Editing a minibinder against the ribonuclease VapC

The target is VapC from Azospirillum: MKVMFDSNILLYAYDHSGEFHRTASRDLLKRALSRDSVLTLQSLGEFYWVAKRKQRATEDRIARALANLRRMFPVVAADEECFDAAVSVARDHGIPFWDALLWATAQKAGCDVLFSEDYQDGRKLGRVTIVDPFKIENRDFLDVALPPVE

The starting binder has 70 residues: NMTLEEQIEMIKEMLREVRRMIRKARKKIKKAKDSENKDELKFYLELLKAKEKRLKRMLKRLKEELEEEQ

Co-folded model of the target and the binder:
């Protein structure tokens, strides 16, 4: 099973203002290293922008976090086919464009699951299922997709 | 297409690099004075250890496959 994470999960792992999401997101990312997992340039770019704007992180901390994430996880990027698919999905399913682009990139990368804290929880687009990893009803699925680190 | 021997050597190189990164991270943690920076370095070290564990498993599996082919 191959998985991808949206930018919010990355941001939570570095968010010192709240413990629950930070602890849960760090656990997810540790589990992901024992499985096939990928990040996207889109999510890393969103991390940069949000960390700077909303978390007021320094450039040095942002640079270190991004460098560390890129050393740990393969990174994929959207291509023109991802863009065309995202436009179609955004139009036909009423999904915000950037969410559709993230989905299309997950599908291109061969992901089975896109972990996202989003109102789209449980939705399947092509082969990719969107799962909110913080919902208790998703715990059993999460433990199958990403077994706990021993 | 890579042979099993080539895959094994690639994983060994990746494992050596991860172990170097673990040593560097531990040194930085000892020197870190800012608590949030230190916490983030510890998180990075946890990720490195998880990657090391995966690489060890992959190496074991590949060596077993090579023996079965011989």

The binder's second helix lies across a hydrophobic patch formed by target A13, Y14, L29, L33 and M72. Around it sit target H16 and the positively charged R26, K30, R61, R64 and R71. Every structure and every effect on binding described here comes from computation, not experiment. Each variant is built on the current lead, initially the starting binder, and compared with it.

1. What do D39T, Y44L and L47Y do together? In the second helix, D39 forms a salt bridge with target R26, Y44 touches target N68 and M72, and L47 nestles among target L29, K30, L33 and M72. Predicted affinity falls sharply. The variant cannot be placed reliably, so contacts offer no explanation, though tyrosine may be too bulky at position 47.

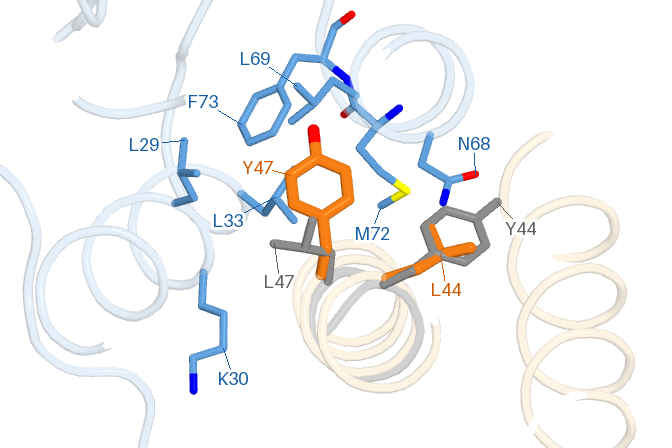
L47Y and Y44L overlaid on the lead's pose near target L29, L33, N68 and M72, with old side chains gray, new ones orange and target residues blue. In every panel, a dashed line is a polar contact in that particular model; the text goes by what most predictions agree on, which may be fewer bonds.

2. How about E17L, Y44F and L47I? E17, in the first helix, has no stable partner, while Y44 and L47 share target M72. Predicted binding is much weaker. F44 and I47 keep their predecessors' partners, but binder L48 and K51 lose target M72, and binder E36 loses its salt bridge. Isoleucine's branching near the backbone may shift how the helix sits.

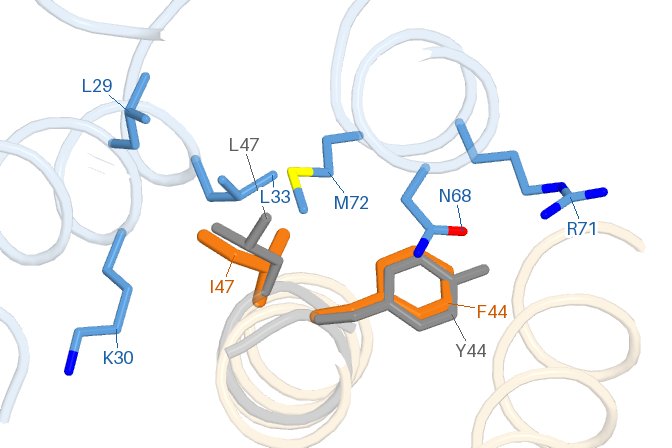
L47I and Y44F beside target L29, L33, N68 and M72.

3. What happens with D39L, F43I and L47Y? D39 pairs with target R26, L47 covers the hydrophobic patch, and F43 rests against target A13, Y14, R26 and L29. Predicted affinity decreases steeply. No dependable pose emerges to show why, but removing a charge while reshaping two central side chains plausibly spoils the fit.

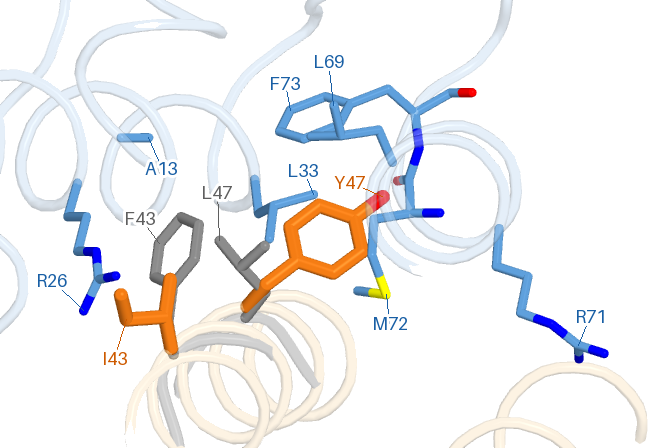
L47Y and F43I overlaid on the lead's pose near target A13, R26, L33 and M72.

4. What is the effect of M21N with E40L? M21 reaches target R71 from the first helix. E40 touches target Y14, hydrogen-bonds to target H16 and pairs with target R61. The edits are expected to hurt. L40 retains only target Y14, and N21 just grazes target R71. New polar links, from binder D34 to target R61 and binder Y44 to target R71, apparently fail to compensate.

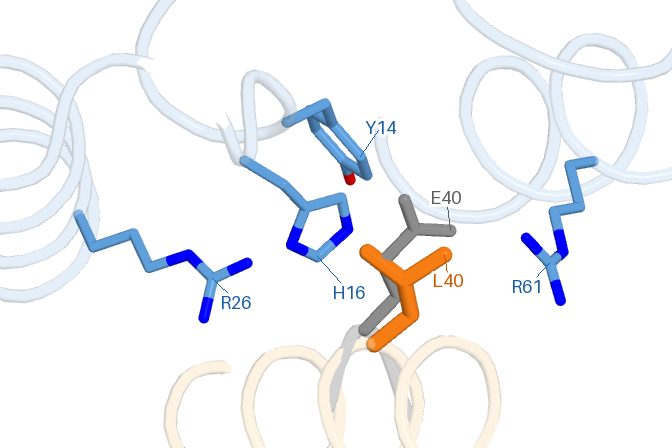
E40L among target Y14, H16, R26 and R61.

5. How do F43I, Y44L and R54M fare? The two rings lie over the middle of the site, while R54 touches target S34 and hydrogen-bonds to the backbone of target R35. Predicted binding is far weaker. The pose is too uncertain to read, but smaller aliphatic side chains may not fill the space the rings occupied.

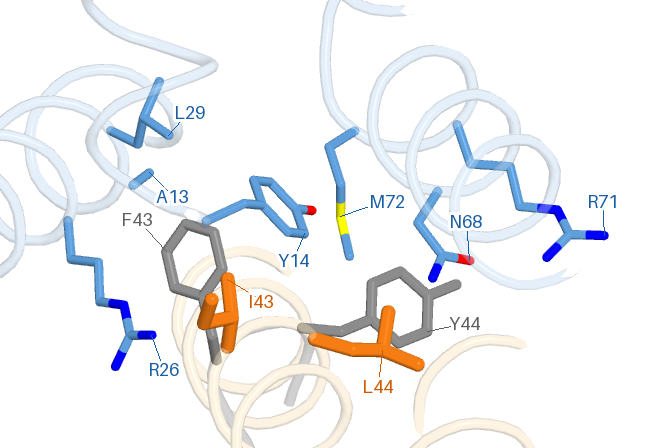
F43I and Y44L with target Y14, R26, N68 and M72.

6. What follows from E40L, E46I and R57E? E40 and E46 form salt bridges with target R61 and K30, respectively, and R57 brushes target S34. Predicted affinity falls a long way. L40 and I46 still touch those partners but cannot pair with their charges, E57 has no lasting contact, and binder F43 loses target L29. The missing salt bridges are a likely cause.

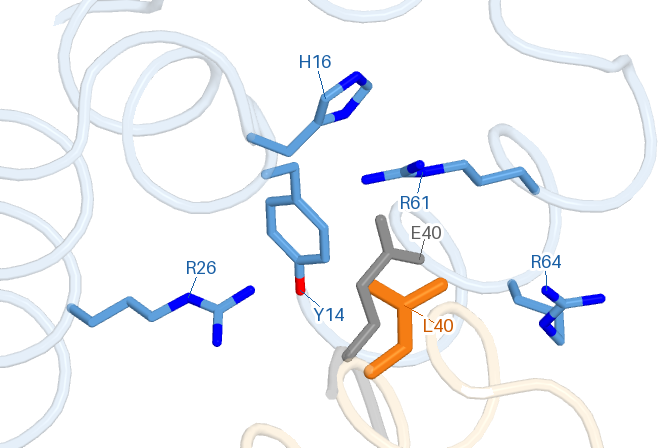
E40L near target Y14, H16, R61 and R64.

7. What about E36V, Y44F and R54H? E36 touches target H16 and pairs with target R61, Y44 meets target N68 and M72, and R54 bonds to the backbone of target R35. Predicted affinity increases, and this variant becomes the current lead. V36 lies against target H16 and R61, F44 keeps both partners, and H54 touches only target S34. Nonpolar packing may outweigh the lost polar links, but no single edit can be credited.

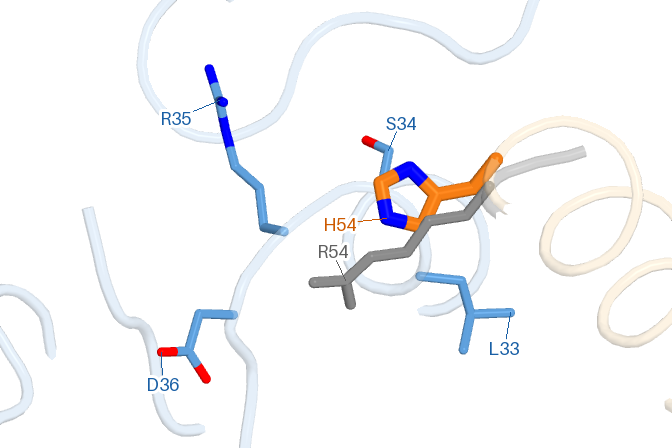
R54H beside target L33, S34, R35 and D36.

8. Where do M21R, N37Q and K51E take the design? M21 now only skims target R71, N37 hydrogen-bonds to target R64, and K51 leans on target M72. Predicted affinity is about the same, so the edits are not kept. Binder E51 and E17 gain salt bridges to target R71, but R21 puts a positive charge beside that arginine and Q37 loses the hydrogen bond. Gains and losses may cancel.

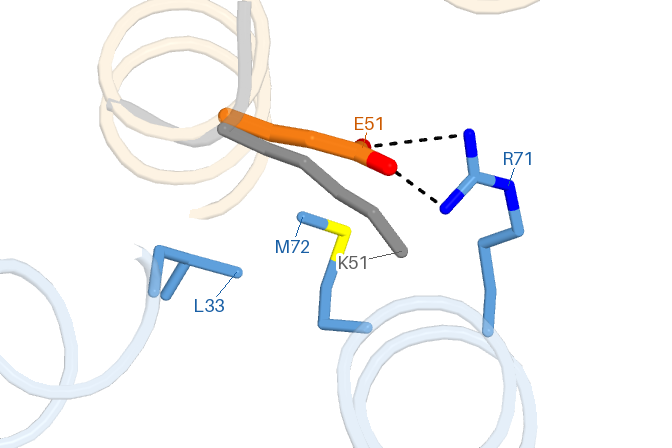
K51E with target L33, R71 and M72.

9. What comes of A32V and A50V? A32 sits in a loop with no regular target contact, and A50, in the second helix, hardly reaches target K30 and L33. Predicted binding is stronger, and both edits enter the current lead. V50 fits against target K30, L33 and V149, while V32 stays out of contact. Filling space at position 50 is the likelier explanation, although the edits are not tested separately.

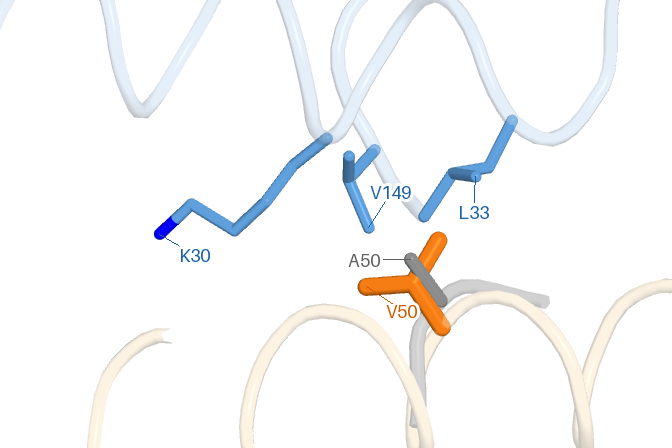
A50V facing target K30, L33 and V149.

10. How does the binder respond to N1S and L47M? N1 is the chain's first residue and lacks a stable partner, whereas L47 touches target L29, K30, L33 and M72. Predicted affinity holds roughly steady, and the current lead stays. M47 keeps only target L33 and M72, suggesting that a flexible hydrophobic side chain can suffice here.

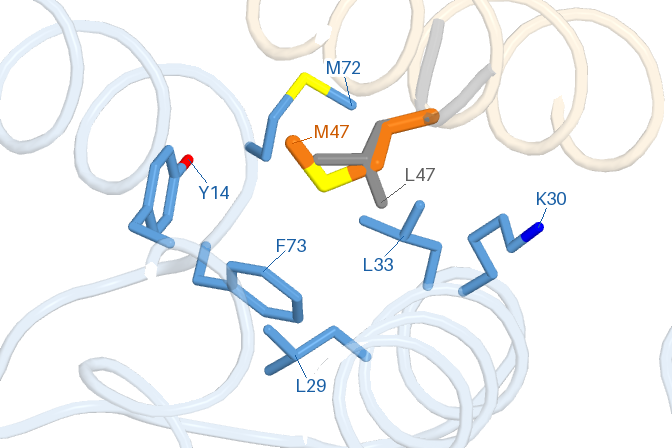
L47M among target L29, K30, L33 and M72.

11. What do K28S, F43L and E46R bring? K28 is a first-helix residue outside the interface, F43 sits in the hydrophobic patch, and E46 pairs with target K30. The combination is expected to hurt badly. L43 loses target A13 and L29, R46 lies near the positive target R26 and K30, and binder K53 and R57 lose their links to target E150. Poorer packing and charge repulsion probably both contribute.

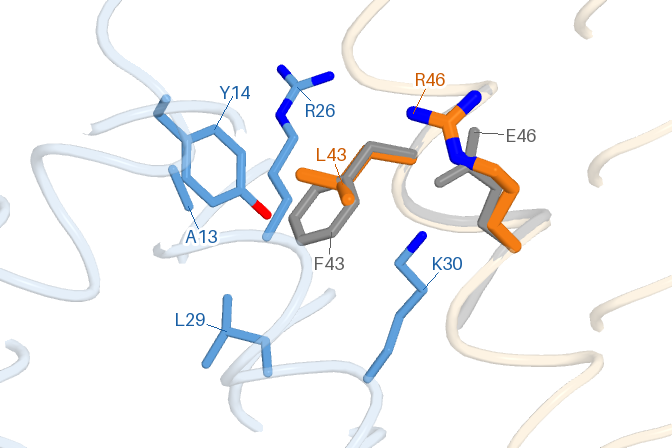
F43L and E46R near target A13, Y14, R26, L29 and K30.

12. What if E46Q accompanies L47M? Both original residues contact target K30, E46 by charge and L47 as part of its wider packing. Predicted binding is essentially unchanged, and neither edit is carried forward. Q46 hydrogen-bonds to target K30, and M47 again touches target L33 and M72. A neutral polar partner seems able to stand in for this salt bridge.

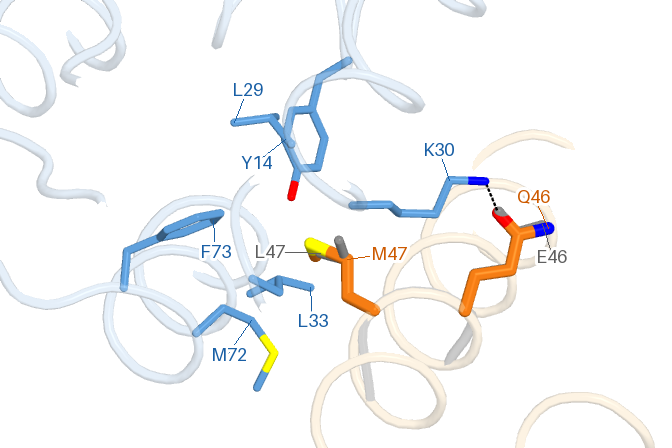
L47M and E46Q beside target L29, K30, L33 and M72.

13. How do L47M, L48A and H54R play out? Both leucines touch target M72, and H54 touches target S34. Predicted affinity stays about level, leaving the current lead in place. A48 still reaches target M72, and R54 regains its backbone bond to target R35 and pairs with target D36. However, M47 loses target L29 and K30, and binder R57 loses its bridge to target E150, so the changes may offset one another.

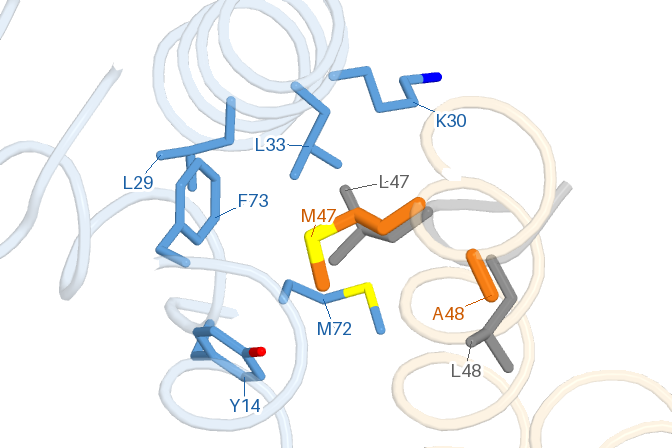
L47M and L48A with target L29, L33, M72 and F73.

14. What results from D39L, F44R and K53R? D39 contacts target H16 and R26, F44 rests on target N68 and M72, and K53 hydrogen-bonds to the backbone of target E150. Predicted affinity decreases greatly. The binder adopts a different pose, in which none of the new residues holds a contact. Removing an acid and replacing a ring with arginine probably suits this positively rimmed site poorly.

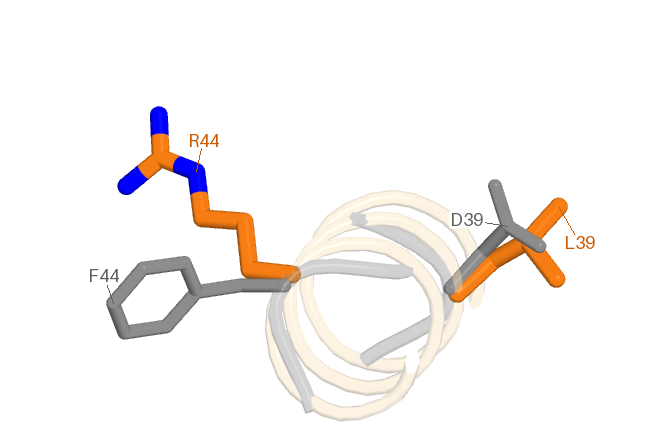
F44R and D39L with the old binder overlaid on the new pose, and no target residue near enough to draw.

15. What changes with D39Y, F43Y and L48M? D39 pairs with target R26, F43 touches target A13, Y14, R26 and L29, and L48 meets target M72. Predicted binding is much weaker. Y39 hydrogen-bonds to target R22 and Y43 to the backbone of target R26, while M48 keeps its partner. Yet the salt bridge is gone and Y43 loses target A13 and L29, losses that the new hydrogen bonds seem unable to repay.

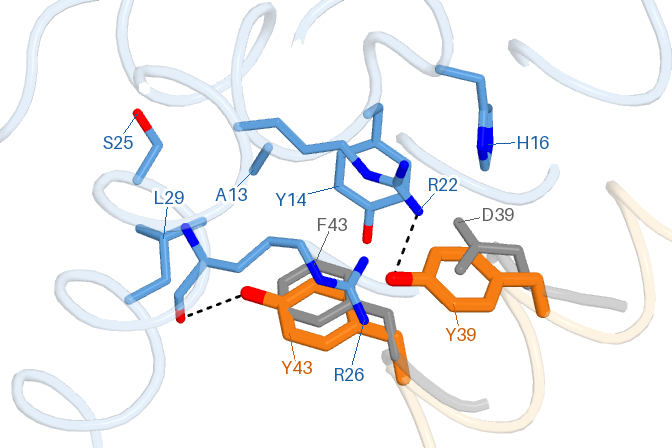
F43Y and D39Y among target A13, H16, R22, R26 and L29.

16. How does a variant with D39A, L47D and L48V behave? D39 engages target H16 and R26, while the leucines share target M72 on the hydrophobic patch. Predicted affinity falls steeply. The binder sits differently, with no persistent contact at any edited position. The cost of burying a charge at position 47, along with the lost salt bridge, is a plausible reason.

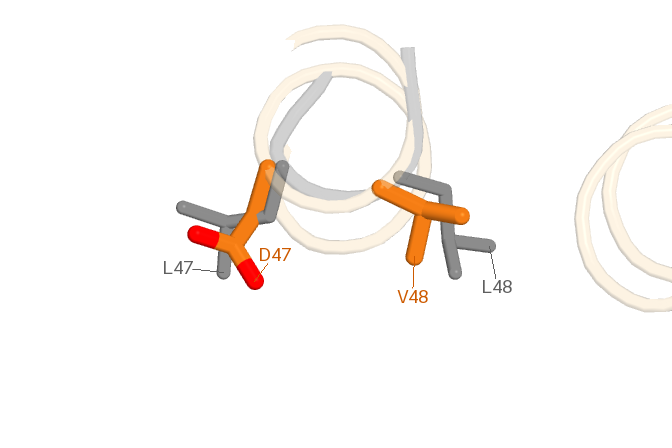
L47D and L48V with the old binder overlaid on the new pose, and no target residue within drawing range.

The best design overall is variant 9, which carries A32V, E36V, Y44F, A50V and R54H. Its predicted binding is far stronger than the starting binder's, and its interface is modelled with confidence.

Its sequence is: NMTLEEQIEMIKEMLREVRRMIRKARKKIKKVKDSVNKDELKFFLELLKVKEKHLKRMLKRLKEELEEEQ

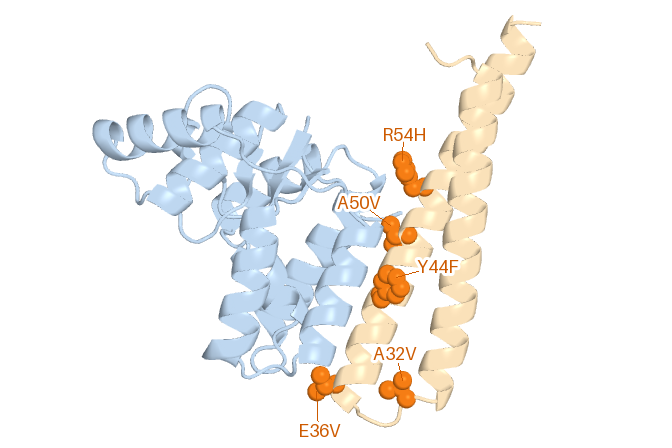
The whole final complex, with the target pale blue, the binder pale orange and side chains that differ from the start as orange spheres.

Against this target, the predictions favor a helix with a closely fitted hydrophobic center. That means phenylalanine at binder position 43 against target A13, Y14 and L29, an aromatic ring at 44 over target N68 and M72, and leucine or methionine at 47. Valines at 36 and 50 extend the packing, each as part of a group of edits with higher predicted affinity. Positions 48 and 54 appear more tolerant.

Around that center, the predictions favor acids facing the positive rim: binder D39 with target R26, E40 with target H16 and R61, and E46 with target K30, where glutamine also serves. They disfavor hydrophobic replacements for these acids, arginine at 44 or 46, leucine at 44, aliphatic residues or tyrosine at 43, and tyrosine, isoleucine or aspartate at 47. Each of those edits comes in combination with others, so its individual cost remains an inference.